Researcher: The target is a TIR domain-containing protein from Brassicaceae.

Target sequence: MLAISSTKVETGPEVFINFRGAELRTNFVSHLHAELKLQGINAFIDTDEDAGEKLENLFRRIEESRVALAILSSRYTESRWCLDELVRIKECVDRCTLWVIPILYKLKPATVKKLEGDFGDKLWNLWRQRGHHRGDTIIKWDAALQDVAARSLMVLEEHRDYCTIVHFS

Starting minibinder: NEEEEEEEEEEERLLSLKNIVLAILTVMLKEYGETNPEVREVLEKYRKLLKKVKTEEEYEEVMEKFQEEIEEALSQ

Predicted structure:
Amino acid sequence: MLAISSTKVETGPEVFINFRGAELRTNFVSHLHAELKLQGINAFIDTDEDAGEKLENLFRRIEESRVALAILSSRYTESRWCLDELVRIKECVDRCTLWVIPILYKLKPATVKKLEGDFGDKLWNLWRQRGHHRGDTIIKWDAALQDVAARSLMVLEEHRDYCTIVHFS
Amino acid sequence: NEEEEEEEEEEERLLSLKNIVLAILTVMLKEYGETNPEVREVLEKYRKLLKKVKTEEEYEEVMEKFQEEIEEALSQ
Repeated sequence: MLAISSTKVETGPEVFINFRGAELRTNFVSHLHAELKLQGINAFIDTDEDAGEKLENLFRRIEESRVALAILSSRYTESRWCLDELVRIKECVDRCTLWVIPILYKLKPATVKKLEGDFGDKLWNLWRQRGHHRGDTIIKWDAALQDVAARSLMVLEEHRDYCTIVHFS
Repeated sequence: NEEEEEEEEEEERLLSLKNIVLAILTVMLKEYGETNPEVREVLEKYRKLLKKVKTEEEYEEVMEKFQEEIEEALSQ
């Protein structure tokens, strides 16, 4: 209780960063997180949680945020946790309590919209691996992905070494 | 003063959103700006336009056009 009350006094994160992939953690996401911090913007990366933190705590952080950055990449659909977070993000957006900024990292909008290639294959494999044929789960994942793909998106291409940028900021 | 509180909350959300997008544009400008003049021009243009946004409708319009122009510039 005391830790919760202390955290609540400083408010939850202004930005929740939803992403999958170790490569992003060491390049784009780390650079973005550093820039946000430099600008005084409190941002939460879902990989900052302790091992064993309940998914409910992640949902609470999403609900406490003002903005969510949904960074979709080719490995995004490997993670049920990222997809479940995206569904919660969509629910908050639908209630007008959260803004989402979708970012496609080395990923074309058409690939998400059509569930093409490895991106789509991983999504279907993930659903099959659960042993639950809850049609509403895959429907919710798809709807959240379609909603993100339909918004004004930022598409990032793999052209740059982020280390060079850090030296000049 | 529920009406006043709602207006302040909406204004704070828009300001937060603008500042976050400006941070993203800053990272992109450092990443692409030295080697891609077309991308640099788009990023600089939209940083200026975004700073002038006053409403959520204006924000959505600016971001939609930004997305179109940056995708075109990146496809070079």

The structures are predictions, and every outcome is inferred from them rather than measured.

In the binder's first helix, I24 rests against target L32 and I101. What does I24E do?

Modeller: It scores far below the starting design, which remains our template. No reliable bound arrangement emerges, probably because burying a charge among hydrophobic side chains is costly.

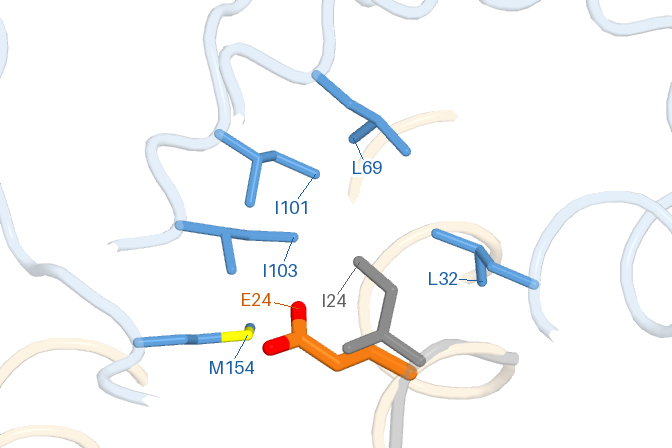
I24E overlaid on the earlier pose near target L32 and I101, with the old side chain gray, the new one orange and target residues blue. In every panel, a dashed line is a polar contact in that particular model; the text counts only contacts that most of the models share.

Researcher: And V21P+F66Y? V21 touches target I101, while F66, in helix 3, has no consistent partner.

Modeller: The calculation has no preference, so the template stays. P21 keeps the I101 contact and Y66 reaches target M154, but binder L17 loses target V67 and I101. Gains and losses may cancel.

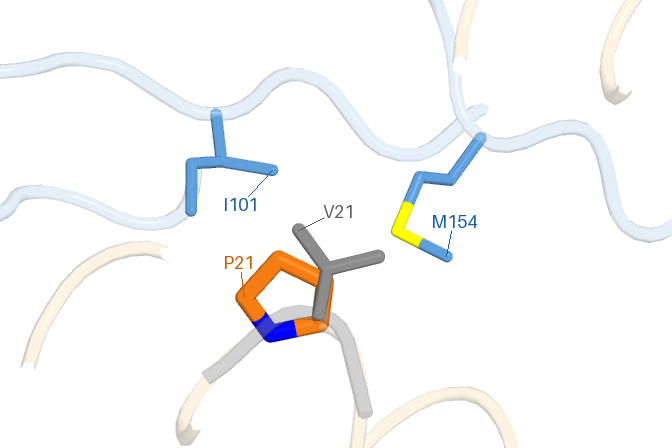
V21P with target I101 and M154.

Researcher: I20 nestles among target V15, L36, I41, V67 and I101, and M63 grazes target S152. How about I20Y+M63L?

Modeller: That mutant underperforms in silico and is dropped. Y20 hydrogen-bonds to target E14 but loses L36, and L63 brushes target L153. The binder shifts, breaking its E12 salt bridge to target R66. Tyrosine may be too bulky, though the edits aren't separated.

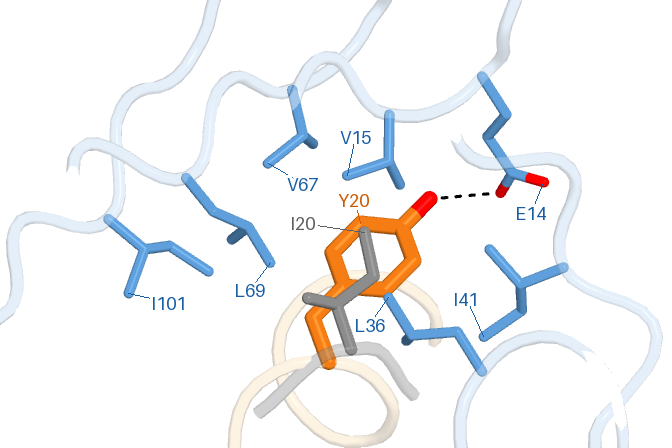
I20Y with target E14, V15, L36 and I41.

Researcher: What about I24W+E31R? I24 meets target L32 and I101, and E31 meets target Y162 and I165.

Modeller: The calculation disfavors it, and we keep the template. The binder moves, and W24 trades its old partners for others, including target F28, I103 and M154. R31 makes only glancing contacts. The large ring may fit poorly, but either edit could be responsible.

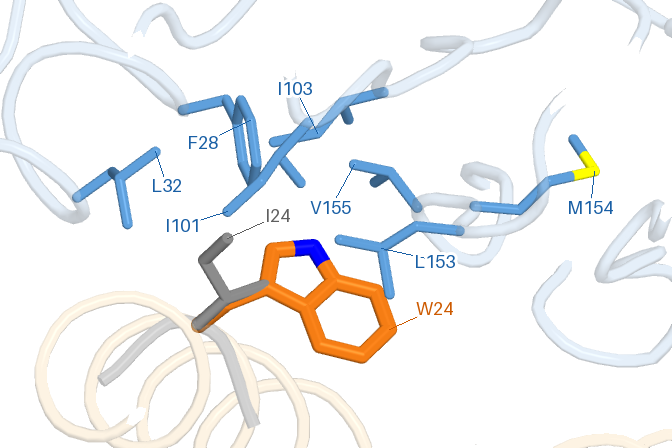
I24W with target F28, L32, I101 and M154.

Researcher: Take S16K+I20E. S16 hydrogen-bonds to target E14 and touches R66, while I20 occupies the patch around target V15 and V67.

Modeller: It underperforms badly in silico, with no dependable placement, and is discarded. Glutamate would put a charge in that hydrophobic patch, and lysine would sit near positive R66. Either might hurt.

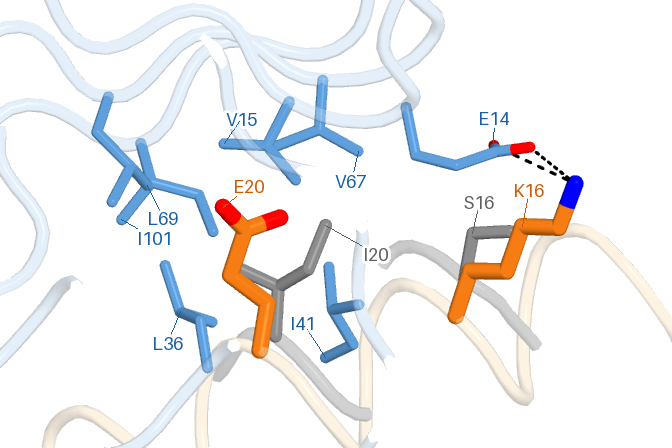
I20E and S16K with target E14, V15 and V67.

Researcher: V27 contacts target F28, H31, L32 and E35. What happens with V27A?

Modeller: It scores level with the template and isn't adopted. Alanine keeps all but E35, and binder K30 loses its salt bridge to that residue. The binder shifts and picks up contacts elsewhere, perhaps compensating.

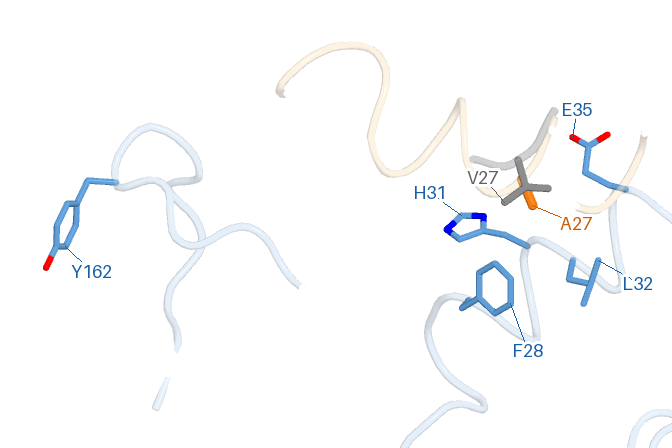
V27A with target F28, H31, L32 and E35.

Researcher: L17 lies against target V67, W99 and I101. How does L17Y fare?

Modeller: About the same in silico, so leucine stays. In a shifted pose, tyrosine keeps W99 and I101 and hydrogen-bonds to the target's V100 backbone, possibly offsetting the loss of V67.

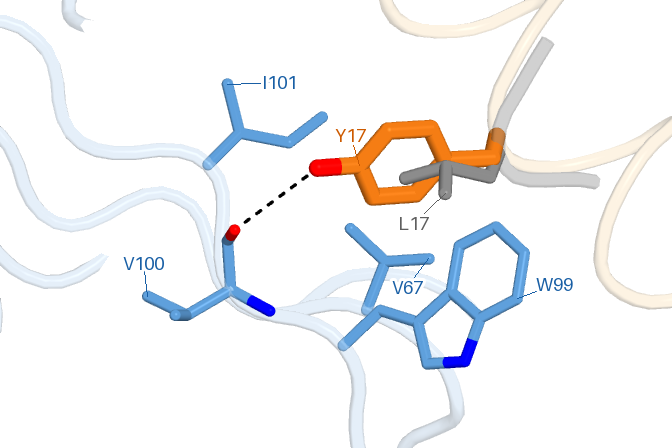
L17Y with target V67, W99, V100 and I101.

Researcher: And L17F+M28H? L17 has those same partners, and M28, along the same helix, has no regular one.

Modeller: The pair is neither favored nor disfavored, and isn't kept. F17 touches target W99, I101 and V155, and H28 finds target F28. The binder moves and its E56 and Y59 leave W99, so this looks like an even trade.

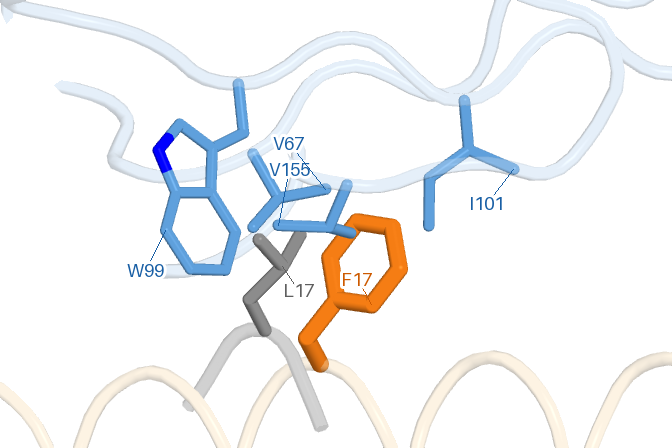
L17F with target V67, W99, I101 and V155.

Researcher: What if that leucine beside target V67, W99 and I101 becomes tryptophan, L17W?

Modeller: The score barely moves, and the template stands. W17 retains only W99 as the binder shifts. This position seems to accommodate aromatic rings without profiting from them.

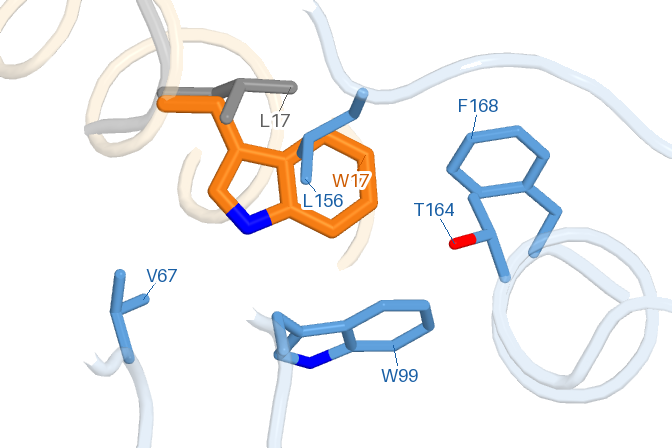
L17W with target V67 and W99, the old binder overlaid on the new pose.

Researcher: In helix 3, E56 touches target W99 and E71 has no lasting contact. What of E56Q+E71Q?

Modeller: It outperforms the template in silico and replaces it. Q56 still meets W99, Q71 skims target V155, and the pose shifts, bringing binder A23 against target E35. Shedding negative charge near nonpolar residues may help, though neither edit is isolated.

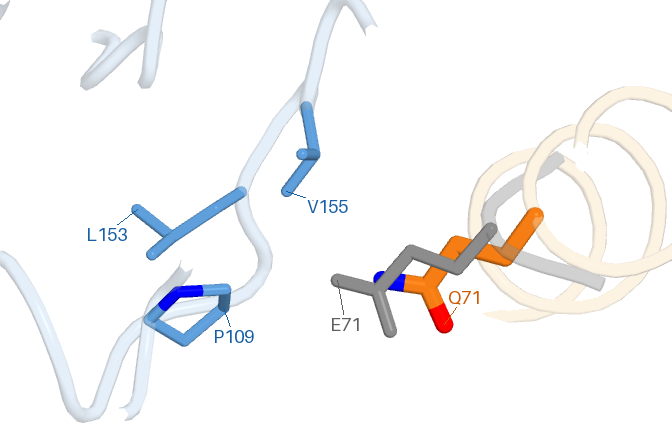
E71Q with target P109, L153 and V155.

Researcher: Consider I20T+T26N+Q56P. I20 sits in its hydrophobic patch, now including target L69. T26 touches target E35, and Q56 touches W99.

Modeller: This scores above the template and is carried forward. The smaller T20 keeps target V15, V67, L69 and I101, giving up L36 and I41. N26 adds a hydrogen bond to E35, and P56 stays against W99. That bond could help, as could proline's ring against tryptophan, but the credit can't be divided.

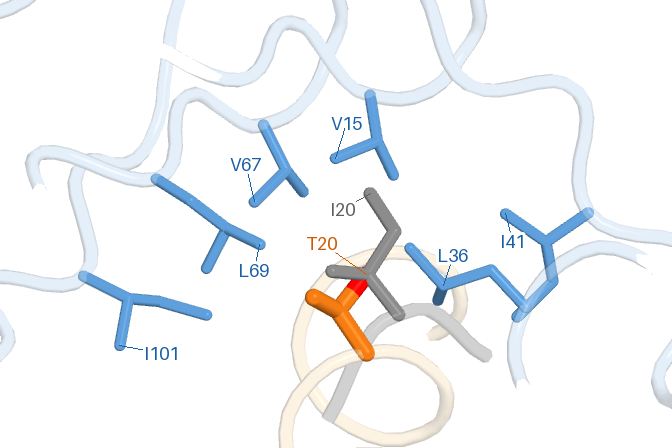
I20T with target V15, V67, L69 and I101.

Researcher: On this template V27 touches target H31, L32 and E35. What does V27A do here?

Modeller: This time it scores below the template, so valine stays. Alanine touches target F28, H31 and L32 but loses E35. No gains appear elsewhere, which may explain why the earlier template tolerated this edit and this one doesn't.

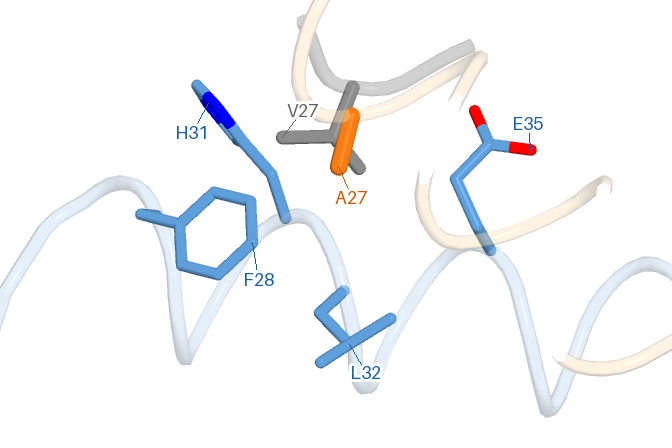
V27A with target F28, H31, L32 and E35.

Researcher: How about N36V+F66V? N36, in a loop, has no steady partner, and F66 just brushes target M154.

Modeller: The calculation rates it much like the template, which we retain. V36 reaches target Y162, V66 has no consistent contact, and binder Q67 hydrogen-bonds to the target's H167 backbone. These peripheral changes apparently matter little.

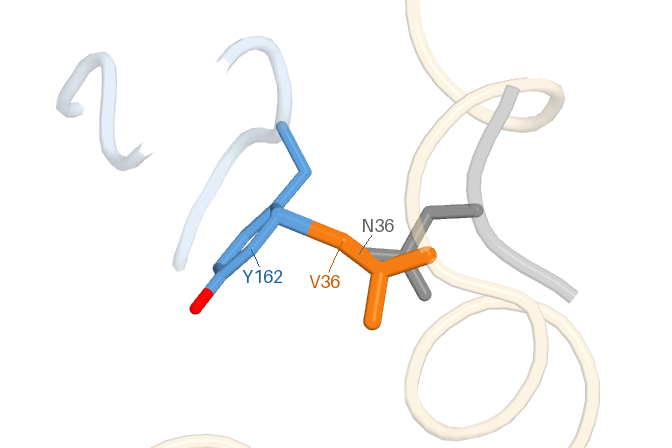
N36V with target Y162.

Researcher: And N19E+M28L+L74V? N19 grazes target I41, M28 meets target L156, and L74 meets target Y162 and C163.

Modeller: It roughly ties in silico and is set aside. L28 adds C163, and V74 swaps C163 for T164. E19 sits near the like-charged target E14, while binder T20 and V21 lose some packing, perhaps cancelling any gain.

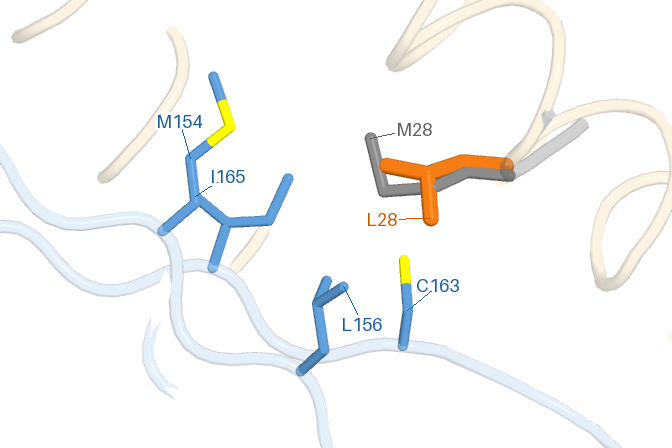
M28L with target L156 and C163.

Researcher: E12 forms a salt bridge with target R66. What comes of E12K?

Modeller: The calculation favors it, making it the new template. K12 lies against R66 despite their like charges, and binder E9, a helical turn away, takes over the salt bridge. That pairing may be better placed, though the contacts don't fully explain the gain.

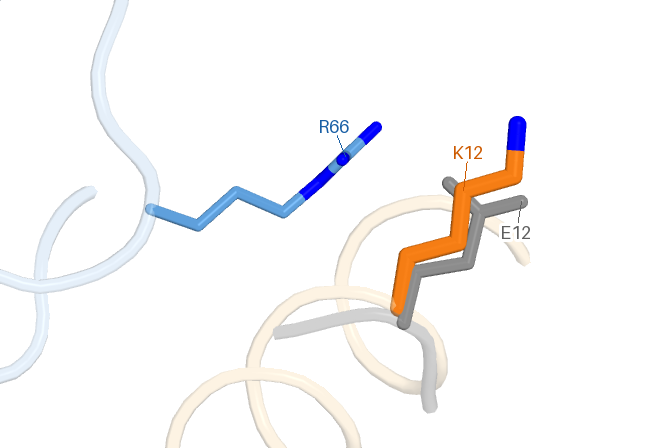
E12K with target R66.

Researcher: R47, in helix 2, has no regular target contact. What about R47K?

Modeller: It scores on a par with the template and isn't taken up. Lysine finds no partner either, and keeping the charge away from the interface probably changes little.

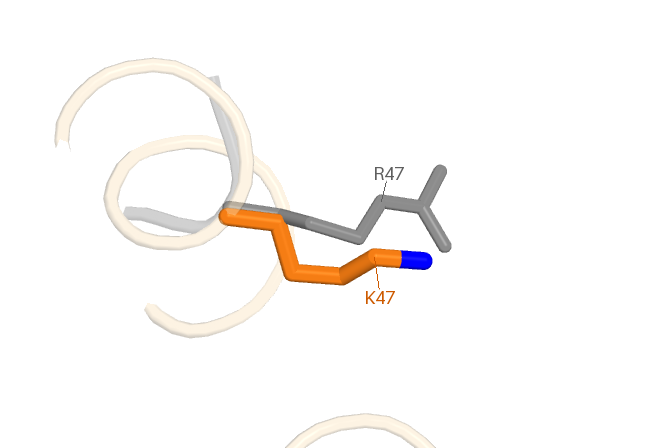
R47K, with no target residue close enough to draw.

Researcher: Q67, in helix 3, now leans on target I165. And Q67A?

Modeller: There is no appreciable change in silico, so glutamine stays. Alanine loses the contact, suggesting it contributes little.

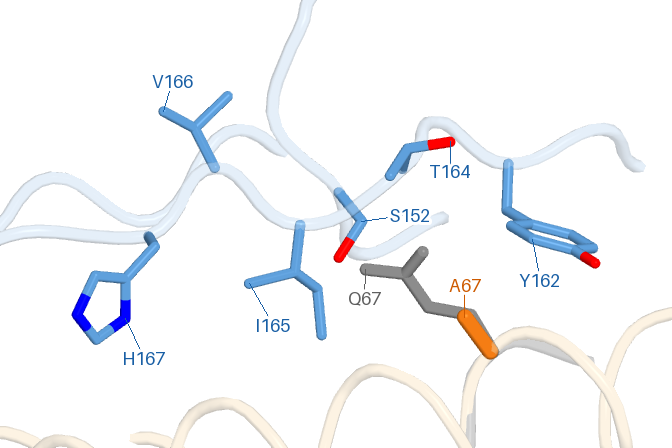
Q67A with target I165, V166 and H167.

Researcher: Which design comes out best overall?

Modeller: The one carrying E12K+I20T+T26N+E56P+E71Q. It scores far above the start, with a confidently predicted interface.

Final sequence: NEEEEEEEEEEKRLLSLKNTVLAILNVMLKEYGETNPEVREVLEKYRKLLKKVKTPEEYEEVMEKFQEEIQEALSQ

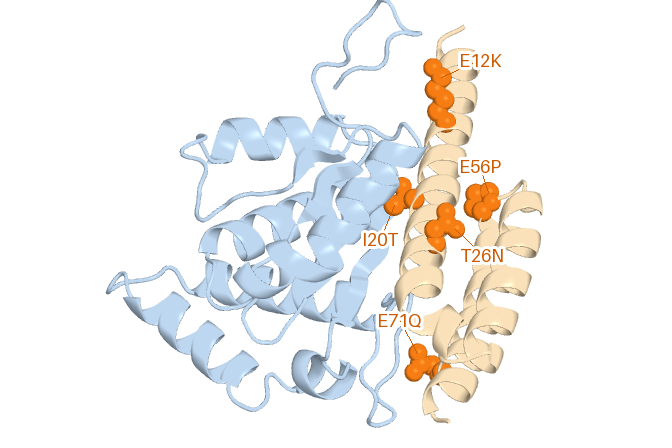
The final complex, with the target pale blue, the binder pale orange and side chains that differ from the start as orange spheres.

Researcher: What does this target want from a binder?

Modeller: The predictions favor a helix whose positions 17, 20, 21, 23, 24 and 27 cover the hydrophobic surface around target L32, L36, V67, W99 and I101. They favor compact, uncharged side chains at the centre, with threonine at 20, isoleucine at 24 and valine rather than alanine at 27. Position 17 accepts leucine or an aromatic ring.

Around the rim, the best-scoring design pairs binder E9 with target R66 alongside K12, S16 with target E14, and N26 and K30 with target E35. In helix 3, it has neutral residues at 56, against target W99, and at 71. Several of these choices arrived together, so their separate value is uncertain.

The predictions argue against glutamate or bulky aromatics at 20 and 24, although only I24E appears without an accompanying edit.